Minibinder substitutions against a Lachnospiraceae GTP pyrophosphokinase

This site on GTP pyrophosphokinase from Lachnospiraceae asks one small binder to complement opposite charges. The target presents an acidic stretch and a basic loop, with a modest nonpolar surface alongside them. All structures and binding effects described here are computed, and none has been measured.

Target sequence: MELDESKVKLAHEMAKKAHEGQLDKAGKDYIGHPEYVASLFETPKEKIIALLHDTLEDTDLSPECIKKEFGEQVLEAVVVLTKRKGEEYFSYIERVKAHPLARRIKIADLNHNIQIERLAHPEKRDYQRRKKYQEALRRLL

Starting binder: QLSEEDFTRPERKILDALENGNIEYAARRFDRRVAVYRIIGQDPSGAALDYLRDLIDERLRAQ

Every substitution is made in the binder. Each mutant is built from and compared with the incumbent, the best design so far.

1. p.Pro10Arg + p.Gln42Asn + p.Gly46Asp. In binder helix 1, Pro10 rests on target Asp58. In the loop after helix 2, Gln42 contacts target Arg84 and Lys85, while Gly46 has no lasting partner. From what the model says, this mutant likely enhances binding, and it becomes the incumbent. Arg10 hydrogen-bonds to the target's Asp58 backbone and forms a salt bridge with its Asp60. Asp46 pairs with target Lys85, whose backbone remains hydrogen-bonded to binder position 42. Matching both charged regions plausibly outweighs a lost hydrogen bond between binder Arg9 and target Gln22.

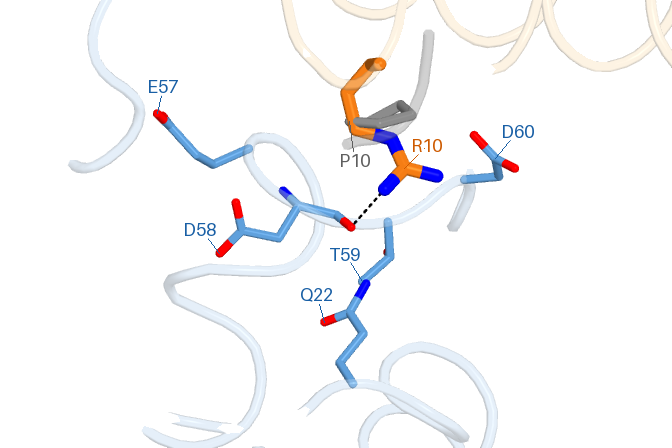
The p.Pro10Arg substitution, with the old side chain gray, the new one orange, and target residues including Asp58, Thr59 and Asp60 blue. Only one of the repeated predictions is pictured each time, with dashes for its possible hydrogen bonds; the text counts only contacts that most of the models share.

2. p.Arg32Ser + p.Asn42Asp. Binder Arg32, in helix 2, hydrogen-bonds to the backbone of target Asp60, as Asn42 does to that of target Lys85. Versus the incumbent, the mutant is predicted to bind worse and is dropped. The model cannot place it reliably, so the cost cannot be traced to either change.

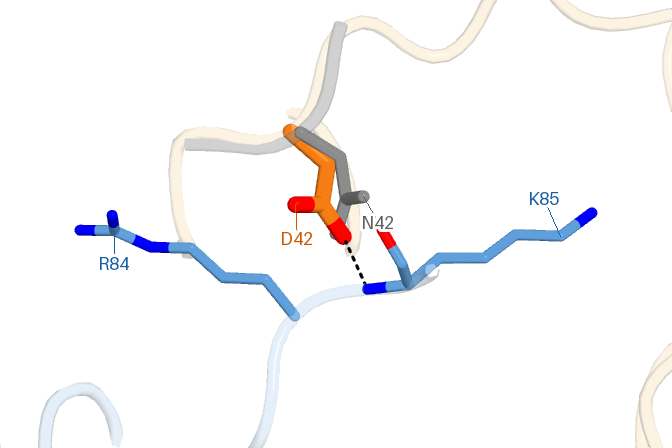
Binder p.Asn42Asp beside target Arg84 and Lys85.

3. p.Arg29Trp + p.Val36Leu. On binder helix 2, Arg29 forms a salt bridge with target Asp60, and Val36 sits against target Leu56 and Pro63. The computed binding verdict is greatly worsened, and the incumbent stays. No dependable complex emerges, but tryptophan cannot supply the ion pair, and leucine may crowd a close fit.

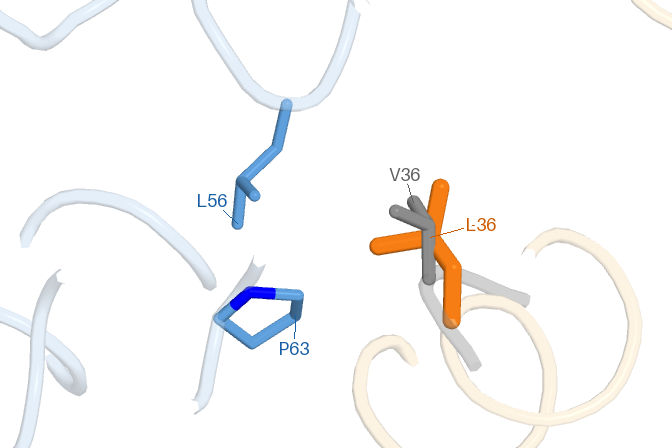
Binder p.Val36Leu with target Leu56 and Pro63.

4. p.Arg32His + p.Ile39Lys + p.Ala48Met. Binder Arg32 contacts target Asp60, and Ile39, further along helix 2, covers target Pro63, Leu75 and Val79. Ala48 in binder helix 3 grazes target Lys85. The model suggests sharply diminished binding, so none is kept. The geometry is uncertain, though a lysine charge on that nonpolar patch is one plausible cost.

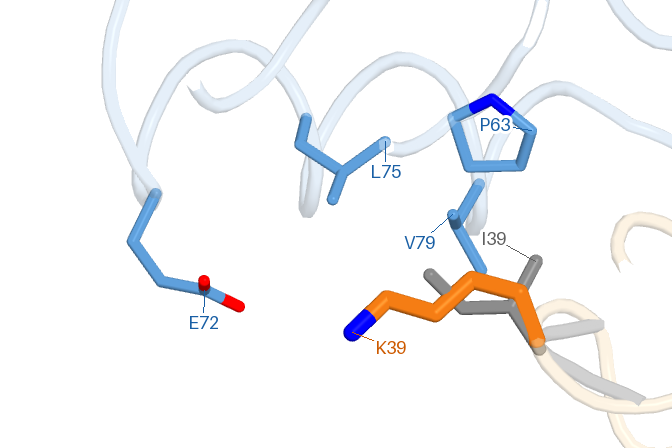
Binder p.Ile39Lys among target Pro63, Glu72, Leu75 and Val79.

5. p.Arg29Asn + p.Ile40Asp. Binder Arg29 pairs with target Asp60. Ile40, late in helix 2, lies against target Val79, Thr82 and Arg84, and its backbone hydrogen-bonds to that arginine. Against the incumbent, predicted binding is far worse, and the pair is discarded. With no trustworthy structure, the inference is that losing a salt bridge and burying a carboxylate could both hurt.

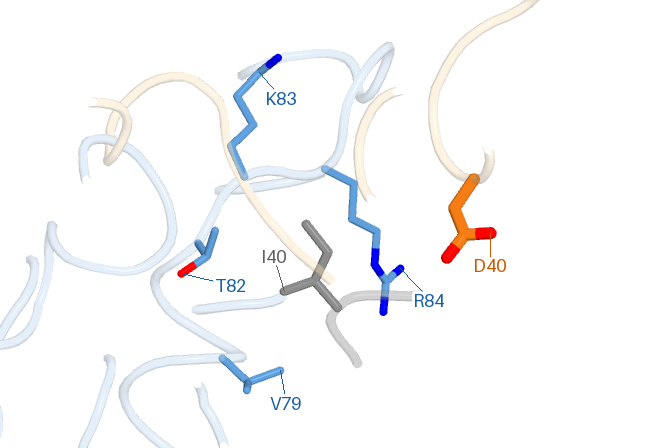
Binder p.Ile40Asp laid onto the incumbent's pose, near target Val79, Thr82 and Arg84.

6. p.Arg32Lys + p.Ile40Phe + p.Asn42Gln. Binder Arg32 meets target Asp60, while Ile40 and Asn42 both touch target Arg84. The modelled verdict on binding is much worsened, leaving the incumbent in place. No arrangement is predicted with confidence. Each substitution preserves charge, which points toward shape, perhaps the bulk of phenylalanine.

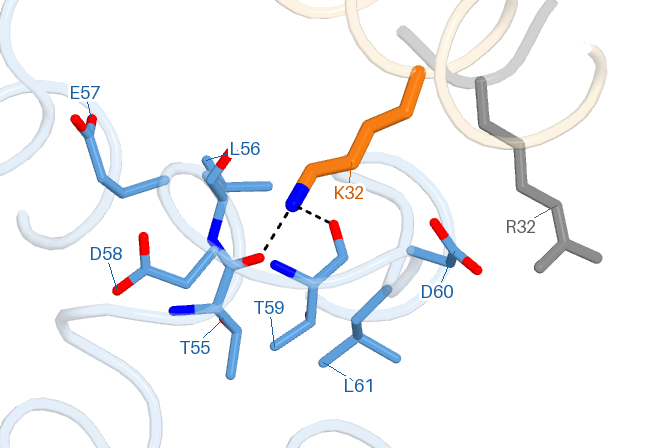
Binder p.Arg32Lys beside the target stretch from Thr55 to Leu61.

7. p.Arg10Asp + p.Tyr37Ser. Binder Arg10 engages target Asp58, Thr59 and Asp60, while Tyr37 in helix 2 only brushes target Lys85. According to the model, binding likely diminishes, and the mutant is set aside. Asp10 merely skims target Thr59 and Asp60, and Ser37 has no stable contact. Some packing elsewhere, on target Leu75, Val79 and Lys85, also disappears. Putting an acid opposite the acidic stretch probably turns attraction into repulsion, although the tyrosine loss may contribute.

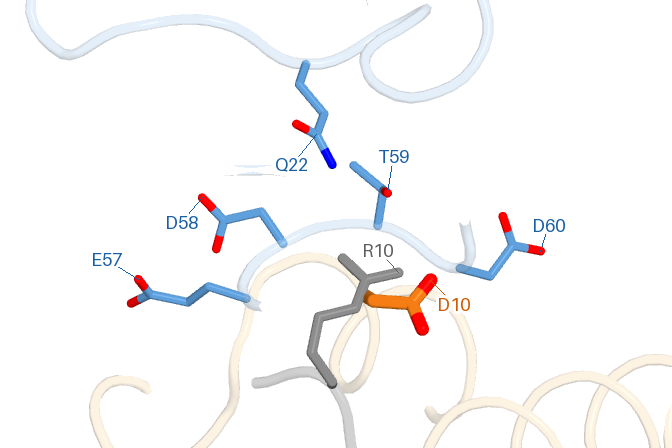
Binder p.Arg10Asp with target Glu57, Asp58, Thr59 and Asp60.

8. p.Thr8Val + p.Glu11Ile + p.Asn42Ser. All three original binder residues meet target Lys85: loop residue Thr8 by packing, helix 1 Glu11 by a salt bridge, and Asn42 by a hydrogen bond. Compared with the incumbent, this mutant is expected to bind far worse and is rejected. Its placement is unresolved, but stripping polar partners from that lysine is a reasonable explanation.

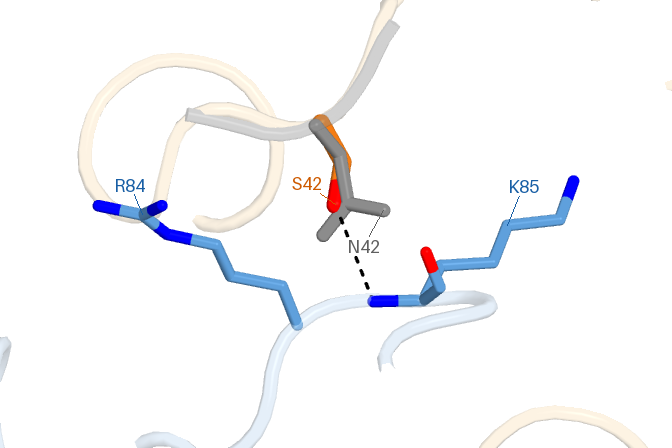
Binder p.Asn42Ser next to target Arg84 and Lys85.

9. p.Ile40Glu + p.Ala48Gly. Binder Ile40 rests on target Val79, Thr82 and Arg84, and Ala48 scarcely reaches target Lys85. The predicted binding verdict is strongly worsened, so the incumbent holds. The model settles on no binding mode. Glutamate may be costly to desolvate here despite the nearby arginine, and glycine may loosen helix 3.

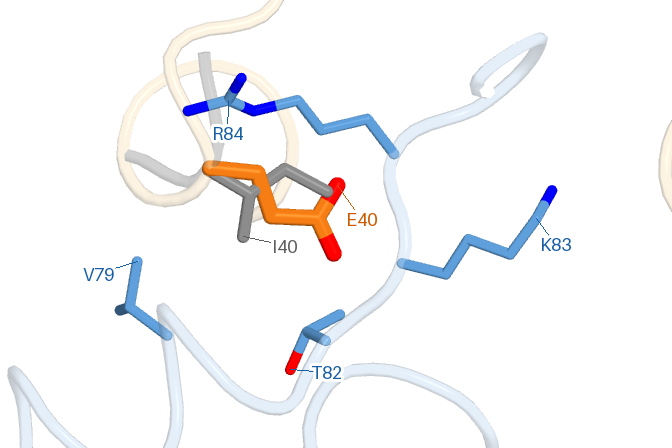
Binder p.Ile40Glu superimposed on the incumbent's pose, with target Val79, Thr82 and Arg84.

10. p.Thr8Lys + p.Arg32Ser. Binder Thr8 leans on target Lys85, and Arg32 bonds to the target's Asp60 backbone. By the model's account, the pair likely weakens binding greatly, and it is not retained. New contacts cannot be read reliably, though repulsion between binder Lys8 and target Lys85 is possible.

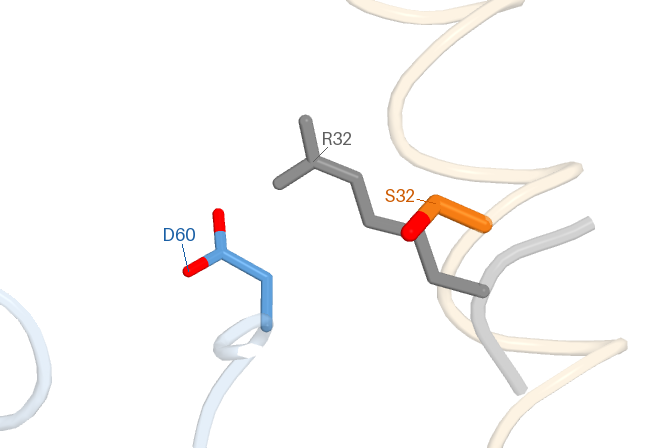
Binder p.Arg32Ser opposite target Asp60.

11. p.Arg9Lys + p.Arg32Ser + p.Ile39Ala. Binder Arg9 in helix 1 has no persistent partner, Arg32 contacts target Asp60, and Ile39 spans target Pro63, Leu75 and Val79. Versus the incumbent, this mutant is predicted to bind better, and all three substitutions carry forward. Lys9 remains unengaged, Ser32 keeps the hydrogen bond to the target's Asp60 backbone, and Ala39 touches only target Pro63. These contacts do not explain the gain. Since p.Arg32Ser also occurs in mutants 2 and 10, the accompanying changes evidently matter.

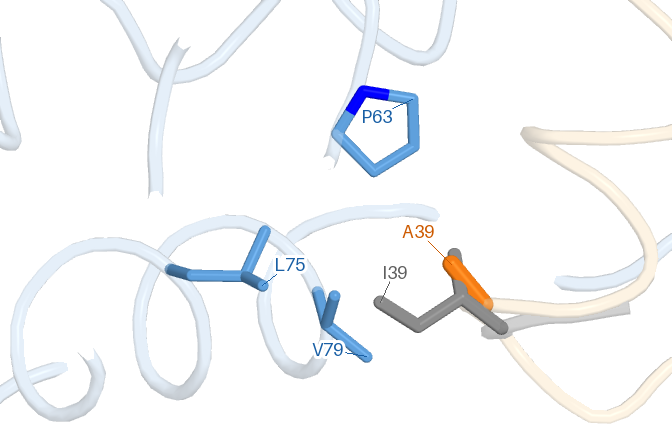
Binder p.Ile39Ala with target Pro63, Leu75 and Val79.

12. p.Arg10Gly + p.Glu11Tyr + p.Arg29Trp. Binder Arg10 and Arg29 pair with target Asp60, and Glu11 with target Lys85. The computed verdict is severely worsened binding, and mutant 11 remains the incumbent. No convincing complex forms in the model, plausibly because salt bridges to both charged regions go at once.

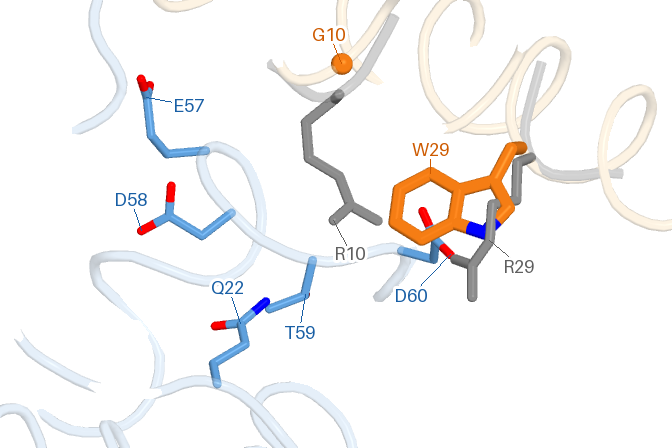
Binder p.Arg10Gly + p.Arg29Trp laid onto the incumbent's pose, near target Asp58, Thr59 and Asp60.

13. p.Ala35Leu + p.Val36Arg. In binder helix 2, Ala35 lightly touches target Pro63, while Val36 nestles against target Leu56 and Pro63. The model indicates that binding likely falls steeply, so neither is adopted. The docking is uncertain, but larger side chains, one of them charged, seem poorly suited to this close nonpolar contact.

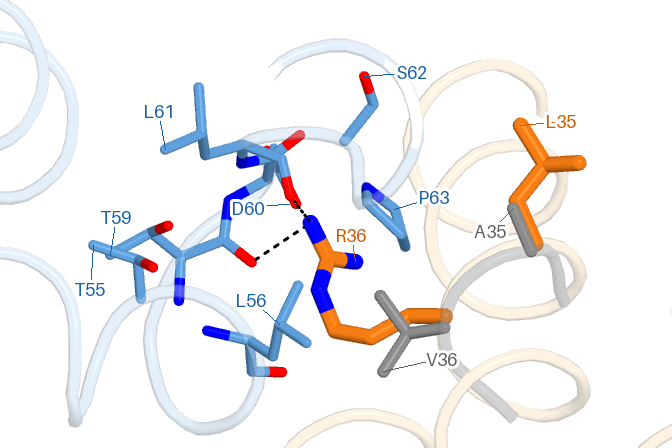
Binder p.Ala35Leu + p.Val36Arg beside target Leu56, Ser62 and Pro63.

14. p.Thr8Ile + p.Asn42Gln + p.Ala48Phe. Binder Thr8 and Asn42 contact target Lys85, with Ala48 at the margin. Relative to the incumbent, expected binding is much worse, and the mutant is dropped. No reliable geometry is available, although three enlarged side chains could crowd the target's basic loop. Glutamine 42 makes the hydrogen bond in the starting binder, so it can fit in some settings.

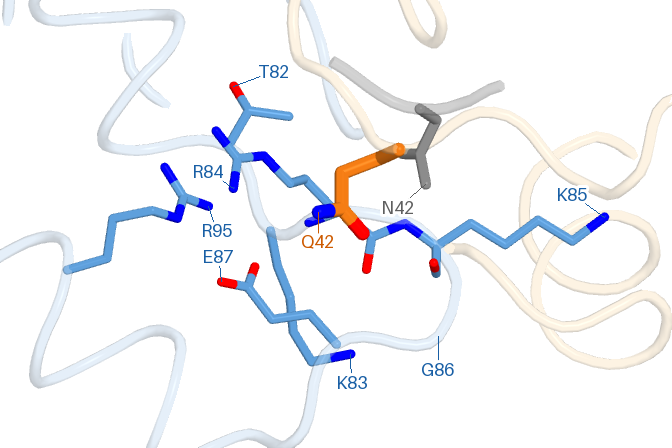
Binder p.Asn42Gln overlaid on the incumbent's pose, with target Arg84, Lys85 and Gly86.

15. p.Glu11Asp + p.Ala35Val + p.Asp46Ala. Binder Glu11 and Asp46 form salt bridges with target Lys85, and Ala35 grazes target Pro63. The modelled binding verdict is greatly worsened, and the incumbent stands. The new contacts are unresolved. Shortening one acid and removing the other may leave the lysine poorly paired, while valine may add crowding.

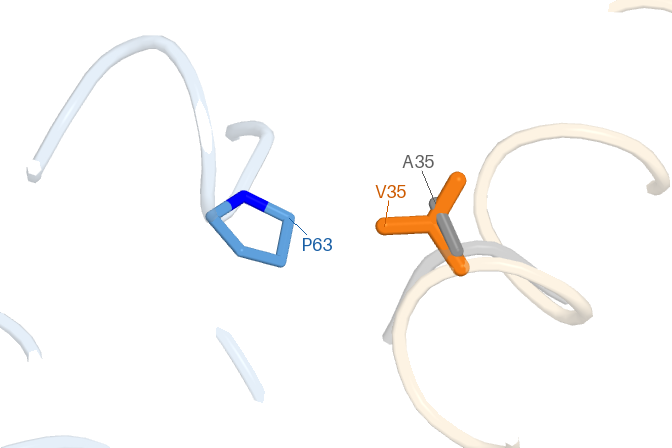
Binder p.Ala35Val placed on the incumbent's pose, beside target Pro63.

16. p.Ile40Val + p.Asp50Gln. Binder Ile40 contacts target Val79, Thr82 and Arg84, whereas Asp50 in helix 3 has no regular target partner. From what the model says, the pair likely enhances binding, and it gives the new incumbent. Val40 packs only against target Thr82 but keeps its backbone hydrogen bond to target Arg84, and Gln50 stays unengaged. Binder Tyr37 gains a hydrogen bond to target Lys85, while Asn42 loses its packing on target Arg84. The smaller valine may let the interface settle differently, but its effect cannot be separated from the removal of the binder's Asp50 charge.

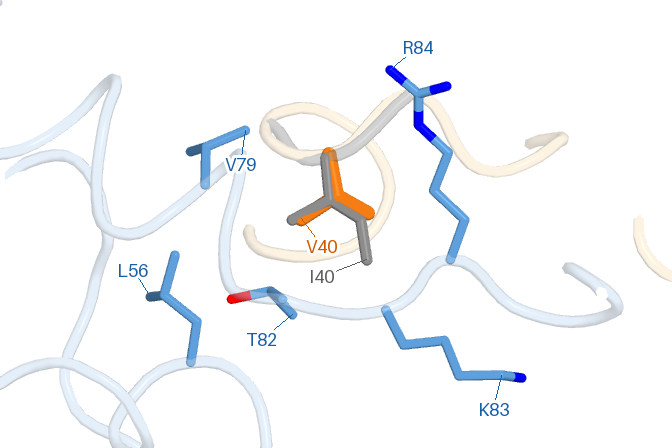
Binder p.Ile40Val with target Val79, Thr82 and Arg84.

Mutant 16 is the best design overall, with a confidently modelled interface and far better predicted binding than the start. It combines the substitutions of mutants 1, 11 and 16.

Final binder: QLSEEDFTKRERKILDALENGNIEYAARRFDSRVAVYRAVGNDPSDAALQYLRDLIDERLRAQ

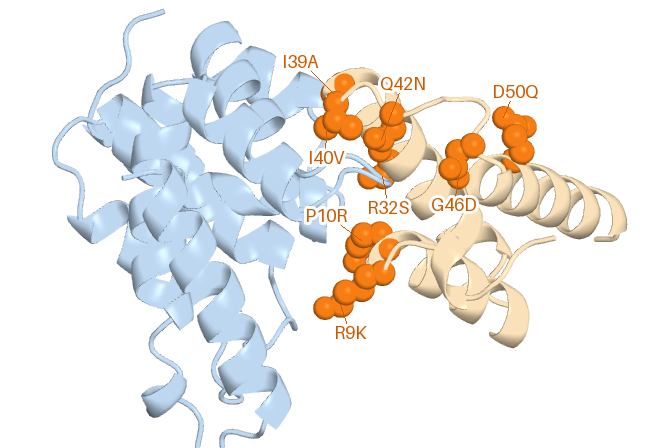
The final complex, with the target pale blue, the binder pale orange, and side chains that differ from the start as orange spheres.

The predictions favor a binder that answers both charged regions. At the acidic stretch, binder Arg10 and Arg29 pair with target Asp60, while binder Ser32 and Arg33 hydrogen-bond to the target backbone. At the basic loop, target Lys85 is best served by acids at binder positions 11 and 46, hydrogen bonds from Tyr37, Asn42 and the Asp6 backbone, and packing from a small neutral Thr8.

Between these anchors, the predictions favor compact nonpolar side chains: binder Val36 against target Leu56 and Pro63, Ala39 against target Pro63, and Val40 against target Thr82. They disfavor added bulk or charge at binder positions 35, 36, 39 and 40, an acid at position 10, loss of the salt bridges, and crowding or positive charge around target Lys85. Because every mutant combines substitutions, these preferences for individual positions remain inferences.